Student: The target is a lysozyme inhibitor LprI family protein from Bacillaceae: YQLLEDYALNHQLWDGVLNEIYGVLKTILSEAEMNDLKNEQRQWIKDRDEKVEAMPGYEEAGSLGRAEKVEAKFQITKERCYELVNNYME

The starting design is an 88-residue minibinder: SPLLSKSRAEMLIEKLKSIADVLYSMIMKLIKRGFDKEKLEKLLKELDKTIKEIEELEKRPVTMEDIEKVKNKLKKILKKISRVAYAR

Here is the predicted structure of the unmutated complex.
């Protein structure tokens, strides 16, 4: 489906945005704060991936099911981008 | 490239708007924190121009090429924000 291609592109884009925000935070935060964020970000990635994997099944749906999981993944990543900017760039 | 369906174009344009919102917030917060204001205000003008381009896309049928062009402009602004932050 075309939705799978569109959502995959959105996921790659939001991962890039997240990575750049993380890099900017290195220039703002203290070493101690950055170490805390590093640990928090590692746990957040794990939690995000577990949430997406646990999504209830349309496993027989094929590309549609995969598209919905990819959509959830980039929506969660987008929300994290807003979180990092709002909470750490005050 | 072919025209995107109205619903597909709306979805992609909404994502571009969301990225622009994040970039706008980043610039404003870096200005408040005392990073190079002159460079950051220049990037804000560049972002405002790009936001207007996104708004123009809403007014007409668009191609994937139209979407990619604006996406690439947003990516370049993000890289420039990062460079300003690292130069501090």
């Amino acid at each position: 489906y075309q939705l799978l291609e569109d959502y995959a592109l959105n996921h790659q884009l939001w991962d890039g945005v997240l990575n750049e925000i993380y890099g900017v935070l290195k220039t703002i935060l203290s070493e101690a704060e950055m170490n805390d964020l590093k640990n928090e970000q590692r746990q957040w990635i794990k939690d995000r991936d577990e949430k997406v994997e646990a999504m209830p099944g349309y496993e027989e749906a094929g590309s549609l099911g995969r598209a919905e999981k990819v959509e959830a993944k980039f929506q969660i990543t987008k929300e994290r981008c807003y979180e990092l900017v709002n909470n750490y760039m005050e | 490239s072919p025209l995107l369906s109205k619903s597909r174009a709306e979805m992609l344009i909404e994502k571009l708007k969301s990225i622009a919102d994040v970039l706008y917030s980043m610039i404003m917060k870096l200005i408040k924190r005392g990073f190079d204001k002159e460079k950051l205000e220049k990037l804000l003008k560049e972002l405002d121009k790009t936001i207007k381009e996104i708004e123009e896309l809403e007014k007409r049928p668009v191609t994937m090429e139209d979407i990619e062009k604006v996406k690439n402009k947003l990516k370049k602004i993000l890289k420039k924000i990062s460079r300003v932050a690292y130069a501090r």

Where do they meet?

Tutor: Binder helix 1 runs from target Asp6 past Trp14 and Tyr82 to Met89, while helix 3 covers target Leu13, Val17, Glu20 and Thr27. All structures and outcomes here are computed predictions about this interface, not measurements.

Student: What does p.Ser25Leu do in the binder?

Tutor: It is predicted to be beneficial and becomes the incumbent, the design that further changes build on. In helix 1, serine only grazes target Val85 and Asn86, whereas leucine rests against Val85, plausibly a better nonpolar match. Binder Lys15 also gains a salt bridge to target Glu71, though some other contacts drop away.

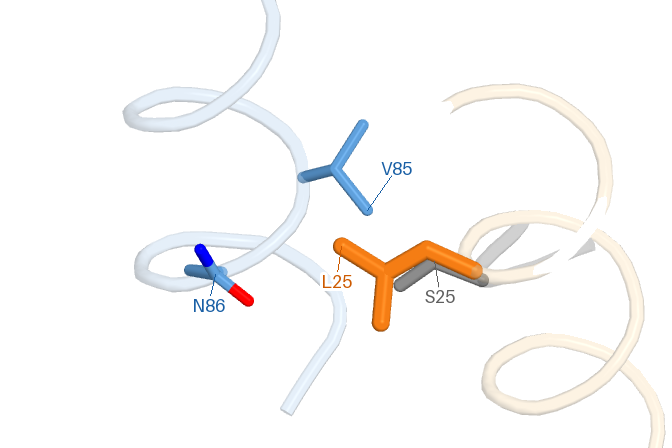
p.Ser25Leu beside target Val85 and Asn86, with the old side chain gray, the new one orange and target residues blue. In every panel, a dashed line is a polar contact in that particular model; only those that persist from model to model count as bonds in the text.

Student: And p.Phe35Leu?

Tutor: The prediction is neutral, so the incumbent stays. This loop phenylalanine touches target Ile28, and the smaller leucine loses that contact at no evident cost.

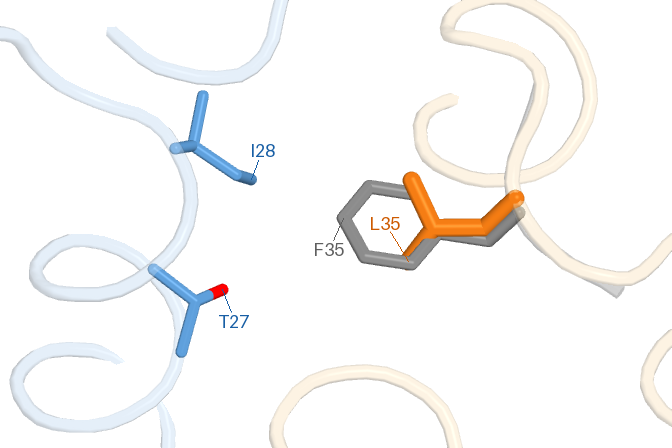
p.Phe35Leu with target Thr27 and Ile28.

Student: What about p.Lys29Thr?

Tutor: It is predicted to be strongly deleterious. The helix 1 lysine lies against target Met89. Threonine is shorter and uncharged, but the variant cannot be placed reliably, so its contacts are unknown.

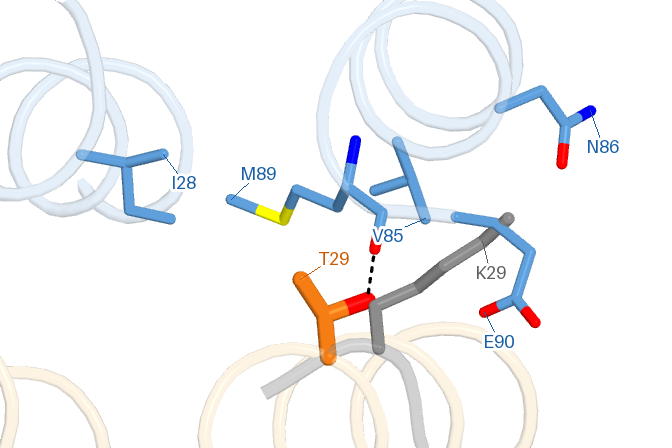
p.Lys29Thr with target Val85, Met89 and Glu90.

Student: How does p.Leu78Ser fare?

Tutor: This one is predicted to be deleterious. From helix 3, leucine covers target Val17 and Glu20, while serine scarcely reaches Glu20. Losing that nonpolar cover is the likely cost.

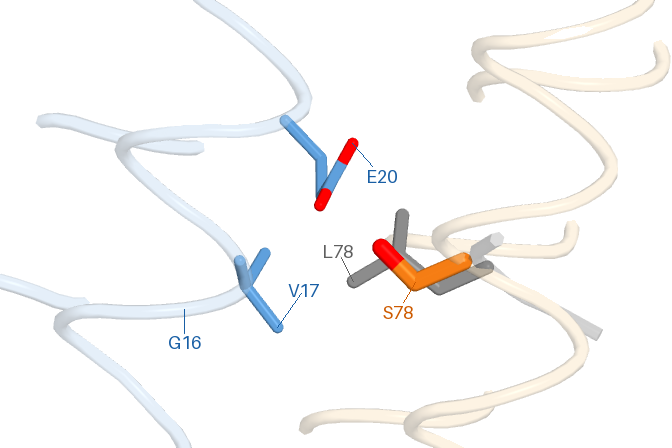
p.Leu78Ser with target Val17 and Glu20.

Student: And p.Asp21Phe?

Tutor: It is also predicted to be deleterious. The helix 1 aspartate just brushes target Tyr82. Phenylalanine makes fuller contact, but binder Leu25 loses target Val85, so the ring may disturb its neighbours.

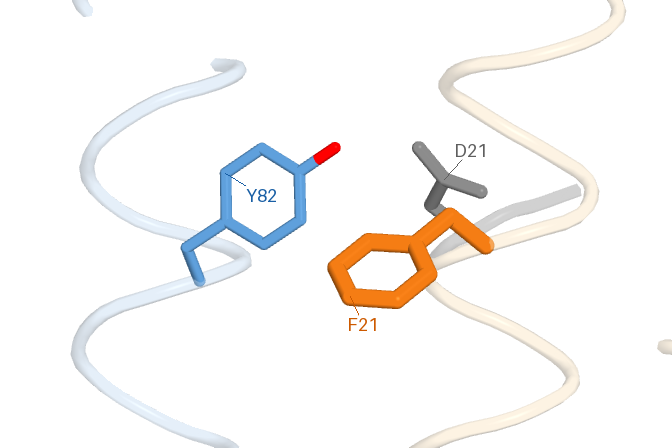
p.Asp21Phe beside target Tyr82.

Student: What happens with p.Lys29Gln?

Tutor: The prediction is strongly deleterious. Lysine meets target Met89, whereas the glutamine variant has no dependable placement. Being polar and fairly long is apparently not enough here.

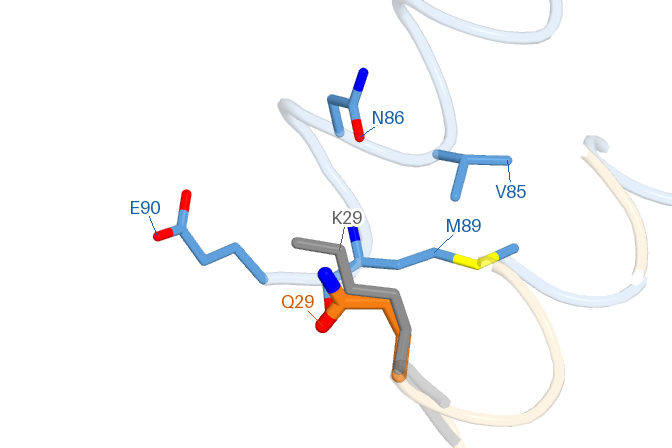
p.Lys29Gln with target Val85, Met89 and Glu90.

Student: And p.Leu78Phe?

Tutor: It is predicted to be deleterious, with an uncertain binding geometry. Since serine also loses ground, I infer that the surface at target Val17 and Glu20 suits a medium-sized nonpolar side chain.

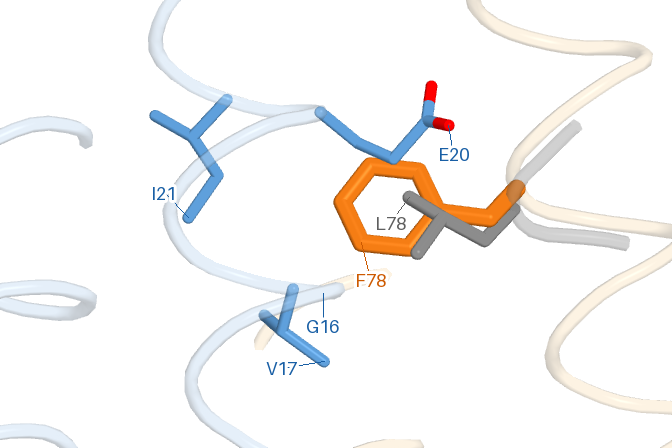
p.Leu78Phe with target Val17, Glu20 and Ile21.

Student: What about p.Leu43Ile?

Tutor: That is predicted to be neutral and is not kept. Neither side chain engages the target consistently from helix 2.

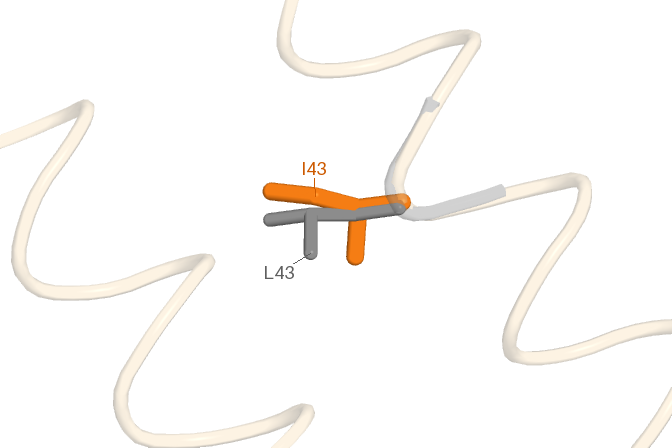
p.Leu43Ile, with no target residue near enough to draw.

Student: And p.Arg8Lys?

Tutor: Again the prediction is neutral, and arginine stays. Either positive side chain forms a salt bridge from helix 1 to target Asp6, which probably makes them interchangeable.

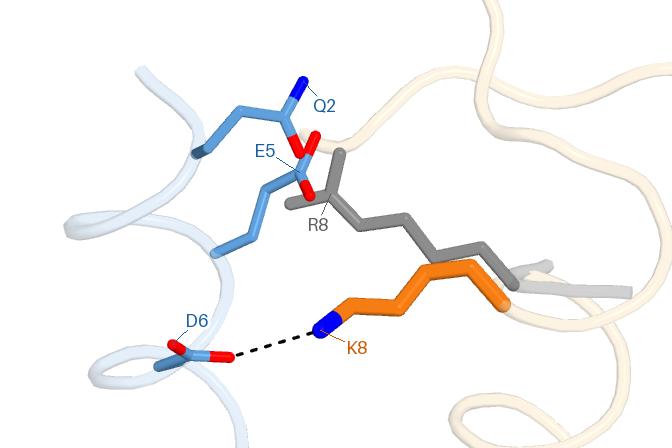
p.Arg8Lys with target Gln2, Glu5 and Asp6.

Student: How does p.Leu12Phe fare?

Tutor: It is predicted to be strongly beneficial, making p.Leu12Phe + p.Ser25Leu the incumbent. Both side chains lie against target Asp6 from helix 1. Elsewhere, binder Met11 regains target Asp6, and binder Asp21 settles against target Tyr82 with a hydrogen bond, while the bridge to target Glu71 and binder Leu25's contact with target Val85 disappear. The larger ring may seat the helix better, though the contacts do not fully explain so large a gain.

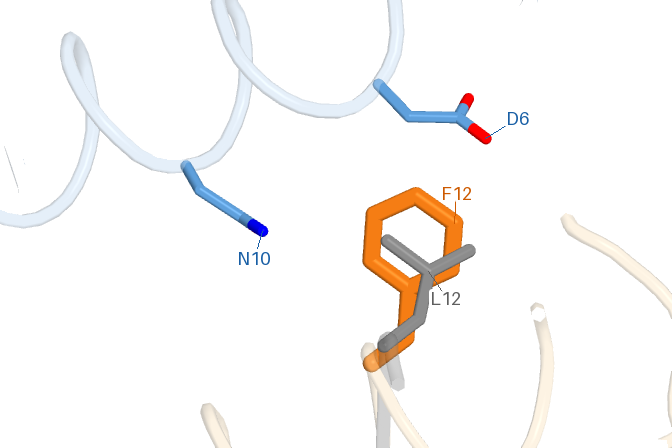
p.Leu12Phe with target Asp6 and Asn10.

Student: What does p.Lys29Ile do?

Tutor: It is predicted to be strongly deleterious. Lysine now lies along target Met89 and Glu90. With the branched, uncharged isoleucine, the modelled complex is too uncertain to interpret.

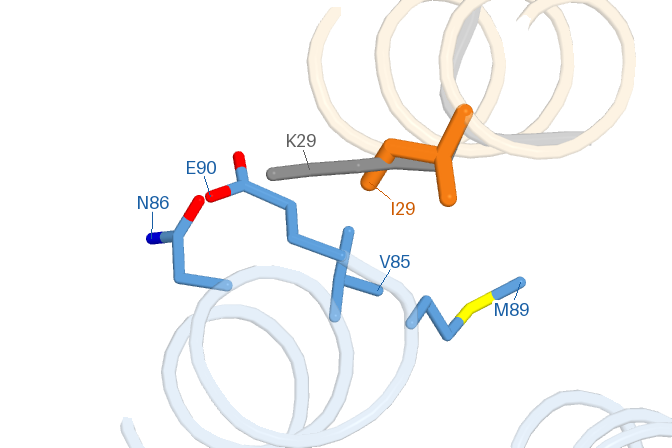
p.Lys29Ile with target Val85, Met89 and Glu90.

Student: And p.Arg88Leu?

Tutor: The prediction is deleterious. The binder's terminal arginine only skims target Thr27, and leucine finds no lasting partner. Binder Met26 loses target Val24 while binder Leu30 gains target Met89, leaving the cause unclear.

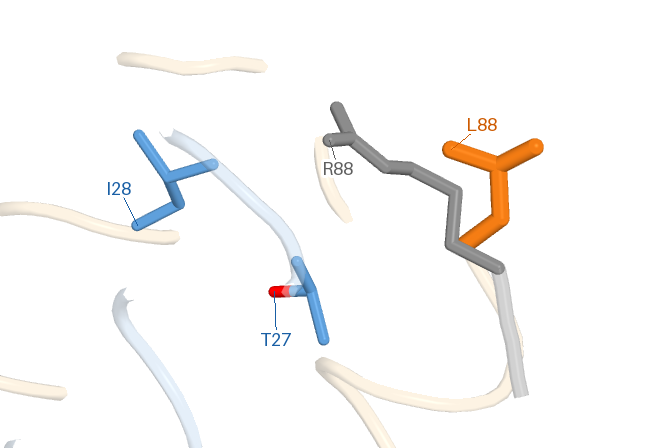
p.Arg88Leu with target Thr27 and Ile28.

Student: What about p.Lys29Met?

Tutor: It is predicted to be strongly deleterious. Where lysine meets target Met89 and Glu90, methionine nestles among target Leu25, Ile28, Tyr88 and Met89, and binder Met26 loses its contact with that Met89. New nonpolar contacts need not improve a design. Every replacement tried here removes a positive charge near target Glu90, so charge may matter, although no salt bridge is modelled.

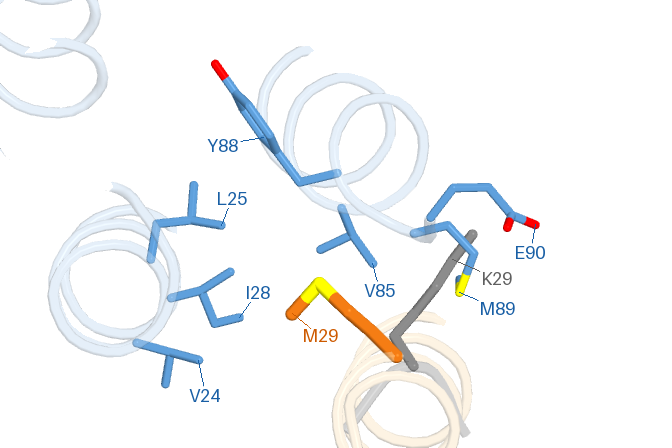
p.Lys29Met with target Leu25, Ile28, Tyr88, Met89 and Glu90.

Student: And p.Lys15Gln?

Tutor: This change is predicted to be beneficial and joins the incumbent. Both side chains reach target Asn10 and Phe74 from helix 1, but lysine puts its charge close to target Lys78. Glutamine instead hydrogen-bonds to target Lys78 and Trp14, probably trading repulsion for a good polar fit.

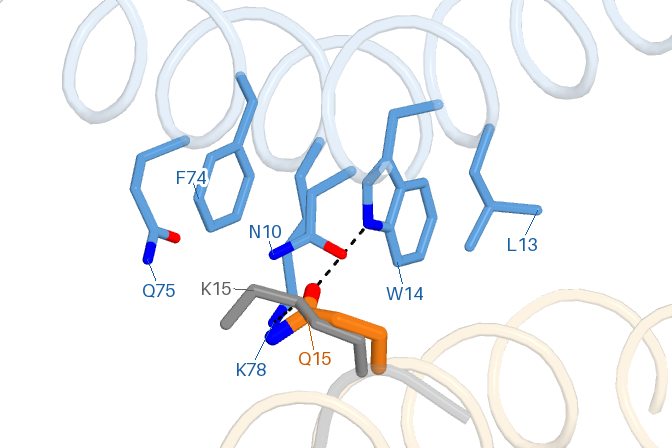
p.Lys15Gln with target Asn10, Trp14, Phe74 and Lys78.

Student: How does p.Val22Ile fare?

Tutor: It is predicted to be neutral, so valine stays in helix 1. Isoleucine keeps target Trp14 and Tyr82 and adds Cys81 and Val85. There seems to be room for the extra carbon, but little reward.

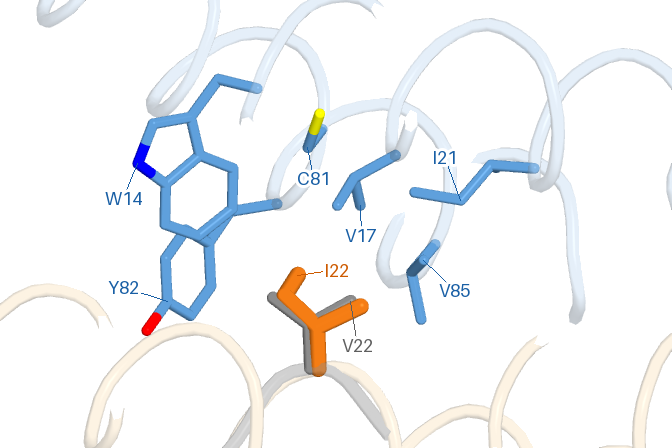
p.Val22Ile with target Trp14, Cys81, Tyr82 and Val85.

Student: And p.Glu68Met?

Tutor: The prediction is neutral, leaving the incumbent unchanged. Neither residue at this helix 3 position holds a contact with the target.

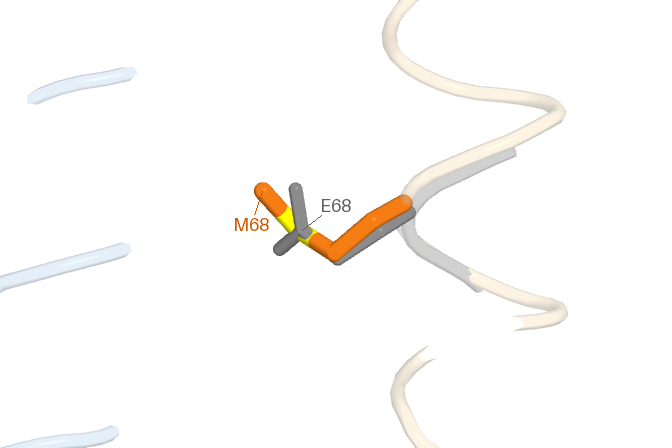
p.Glu68Met, with no target residue near enough to draw.

Student: What happens with p.Leu30Glu?

Tutor: It is predicted to be neutral and is not carried forward. Both residues touch target Met89 from helix 1, perhaps with the glutamate's charge left facing water.

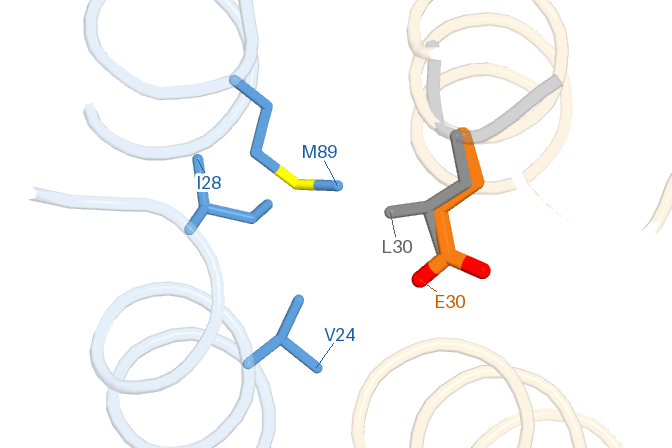
p.Leu30Glu with target Val24, Ile28 and Met89.

Student: And p.Arg33Ile?

Tutor: That too is predicted to be neutral, so arginine remains. From helix 1 it touches target Ile28 and hydrogen-bonds to the backbone of target Met89 and Glu90. Isoleucine leans on the same residues, which may offset the lost bonds.

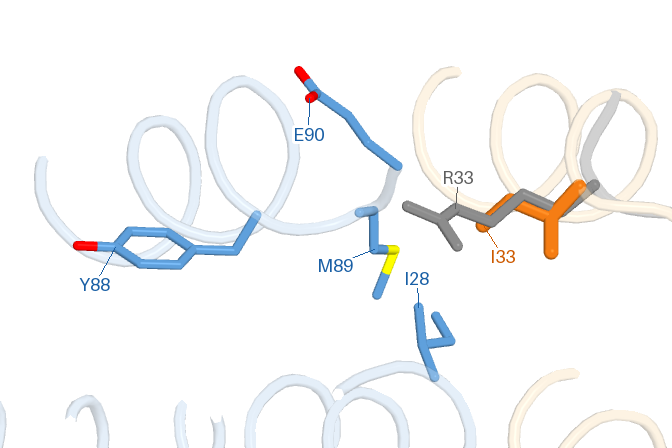
p.Arg33Ile with target Ile28, Met89 and Glu90.

Student: What about p.Ile19Leu?

Tutor: The prediction is neutral, and the incumbent stands. At this helix 1 position, leucine keeps target Trp14 and Val17 but gives up Leu13, which binder Lys75 picks up.

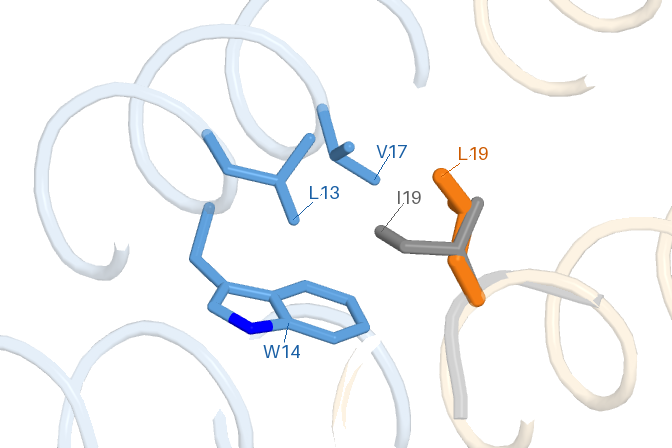
p.Ile19Leu with target Leu13, Trp14 and Val17.

Student: Which variant is best overall?

Tutor: It is p.Leu12Phe + p.Lys15Gln + p.Ser25Leu, predicted to be far better than the start, with a confidently modelled interface: SPLLSKSRAEMFIEQLKSIADVLYLMIMKLIKRGFDKEKLEKLLKELDKTIKEIEELEKRPVTMEDIEKVKNKLKKILKKISRVAYAR

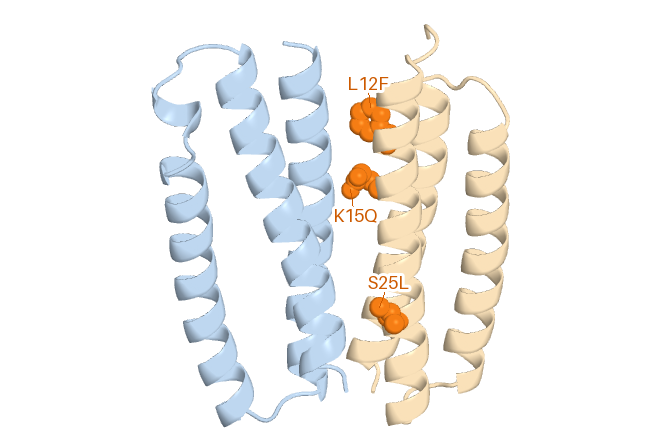
The final complex, with the target pale blue, the binder pale orange and side chains that differ from the start as orange spheres.

Student: So what does this target want from a binder?

Tutor: The predictions favor a nonpolar face on helix 1, with binder Ile19, Val22 and Met26 covering target Trp14, Val17, Ile21 and Val85, and binder Leu25 now against target Tyr82. Near target Asp6, they favor phenylalanine at binder position 12 and accept either arginine or lysine at 8. Beside target Lys78, they prefer an uncharged hydrogen-bonding partner such as binder Gln15. On helix 3, leucine suits position 78, while binder Lys79 and Ser82, neither varied here, make polar contacts with target Glu20.

Binder positions 19, 22, 30, 33 and 35 tolerate the changes tried. The predictions argue against phenylalanine at 21, serine or phenylalanine at 78, leucine at 88 and, above all, giving up binder Lys29.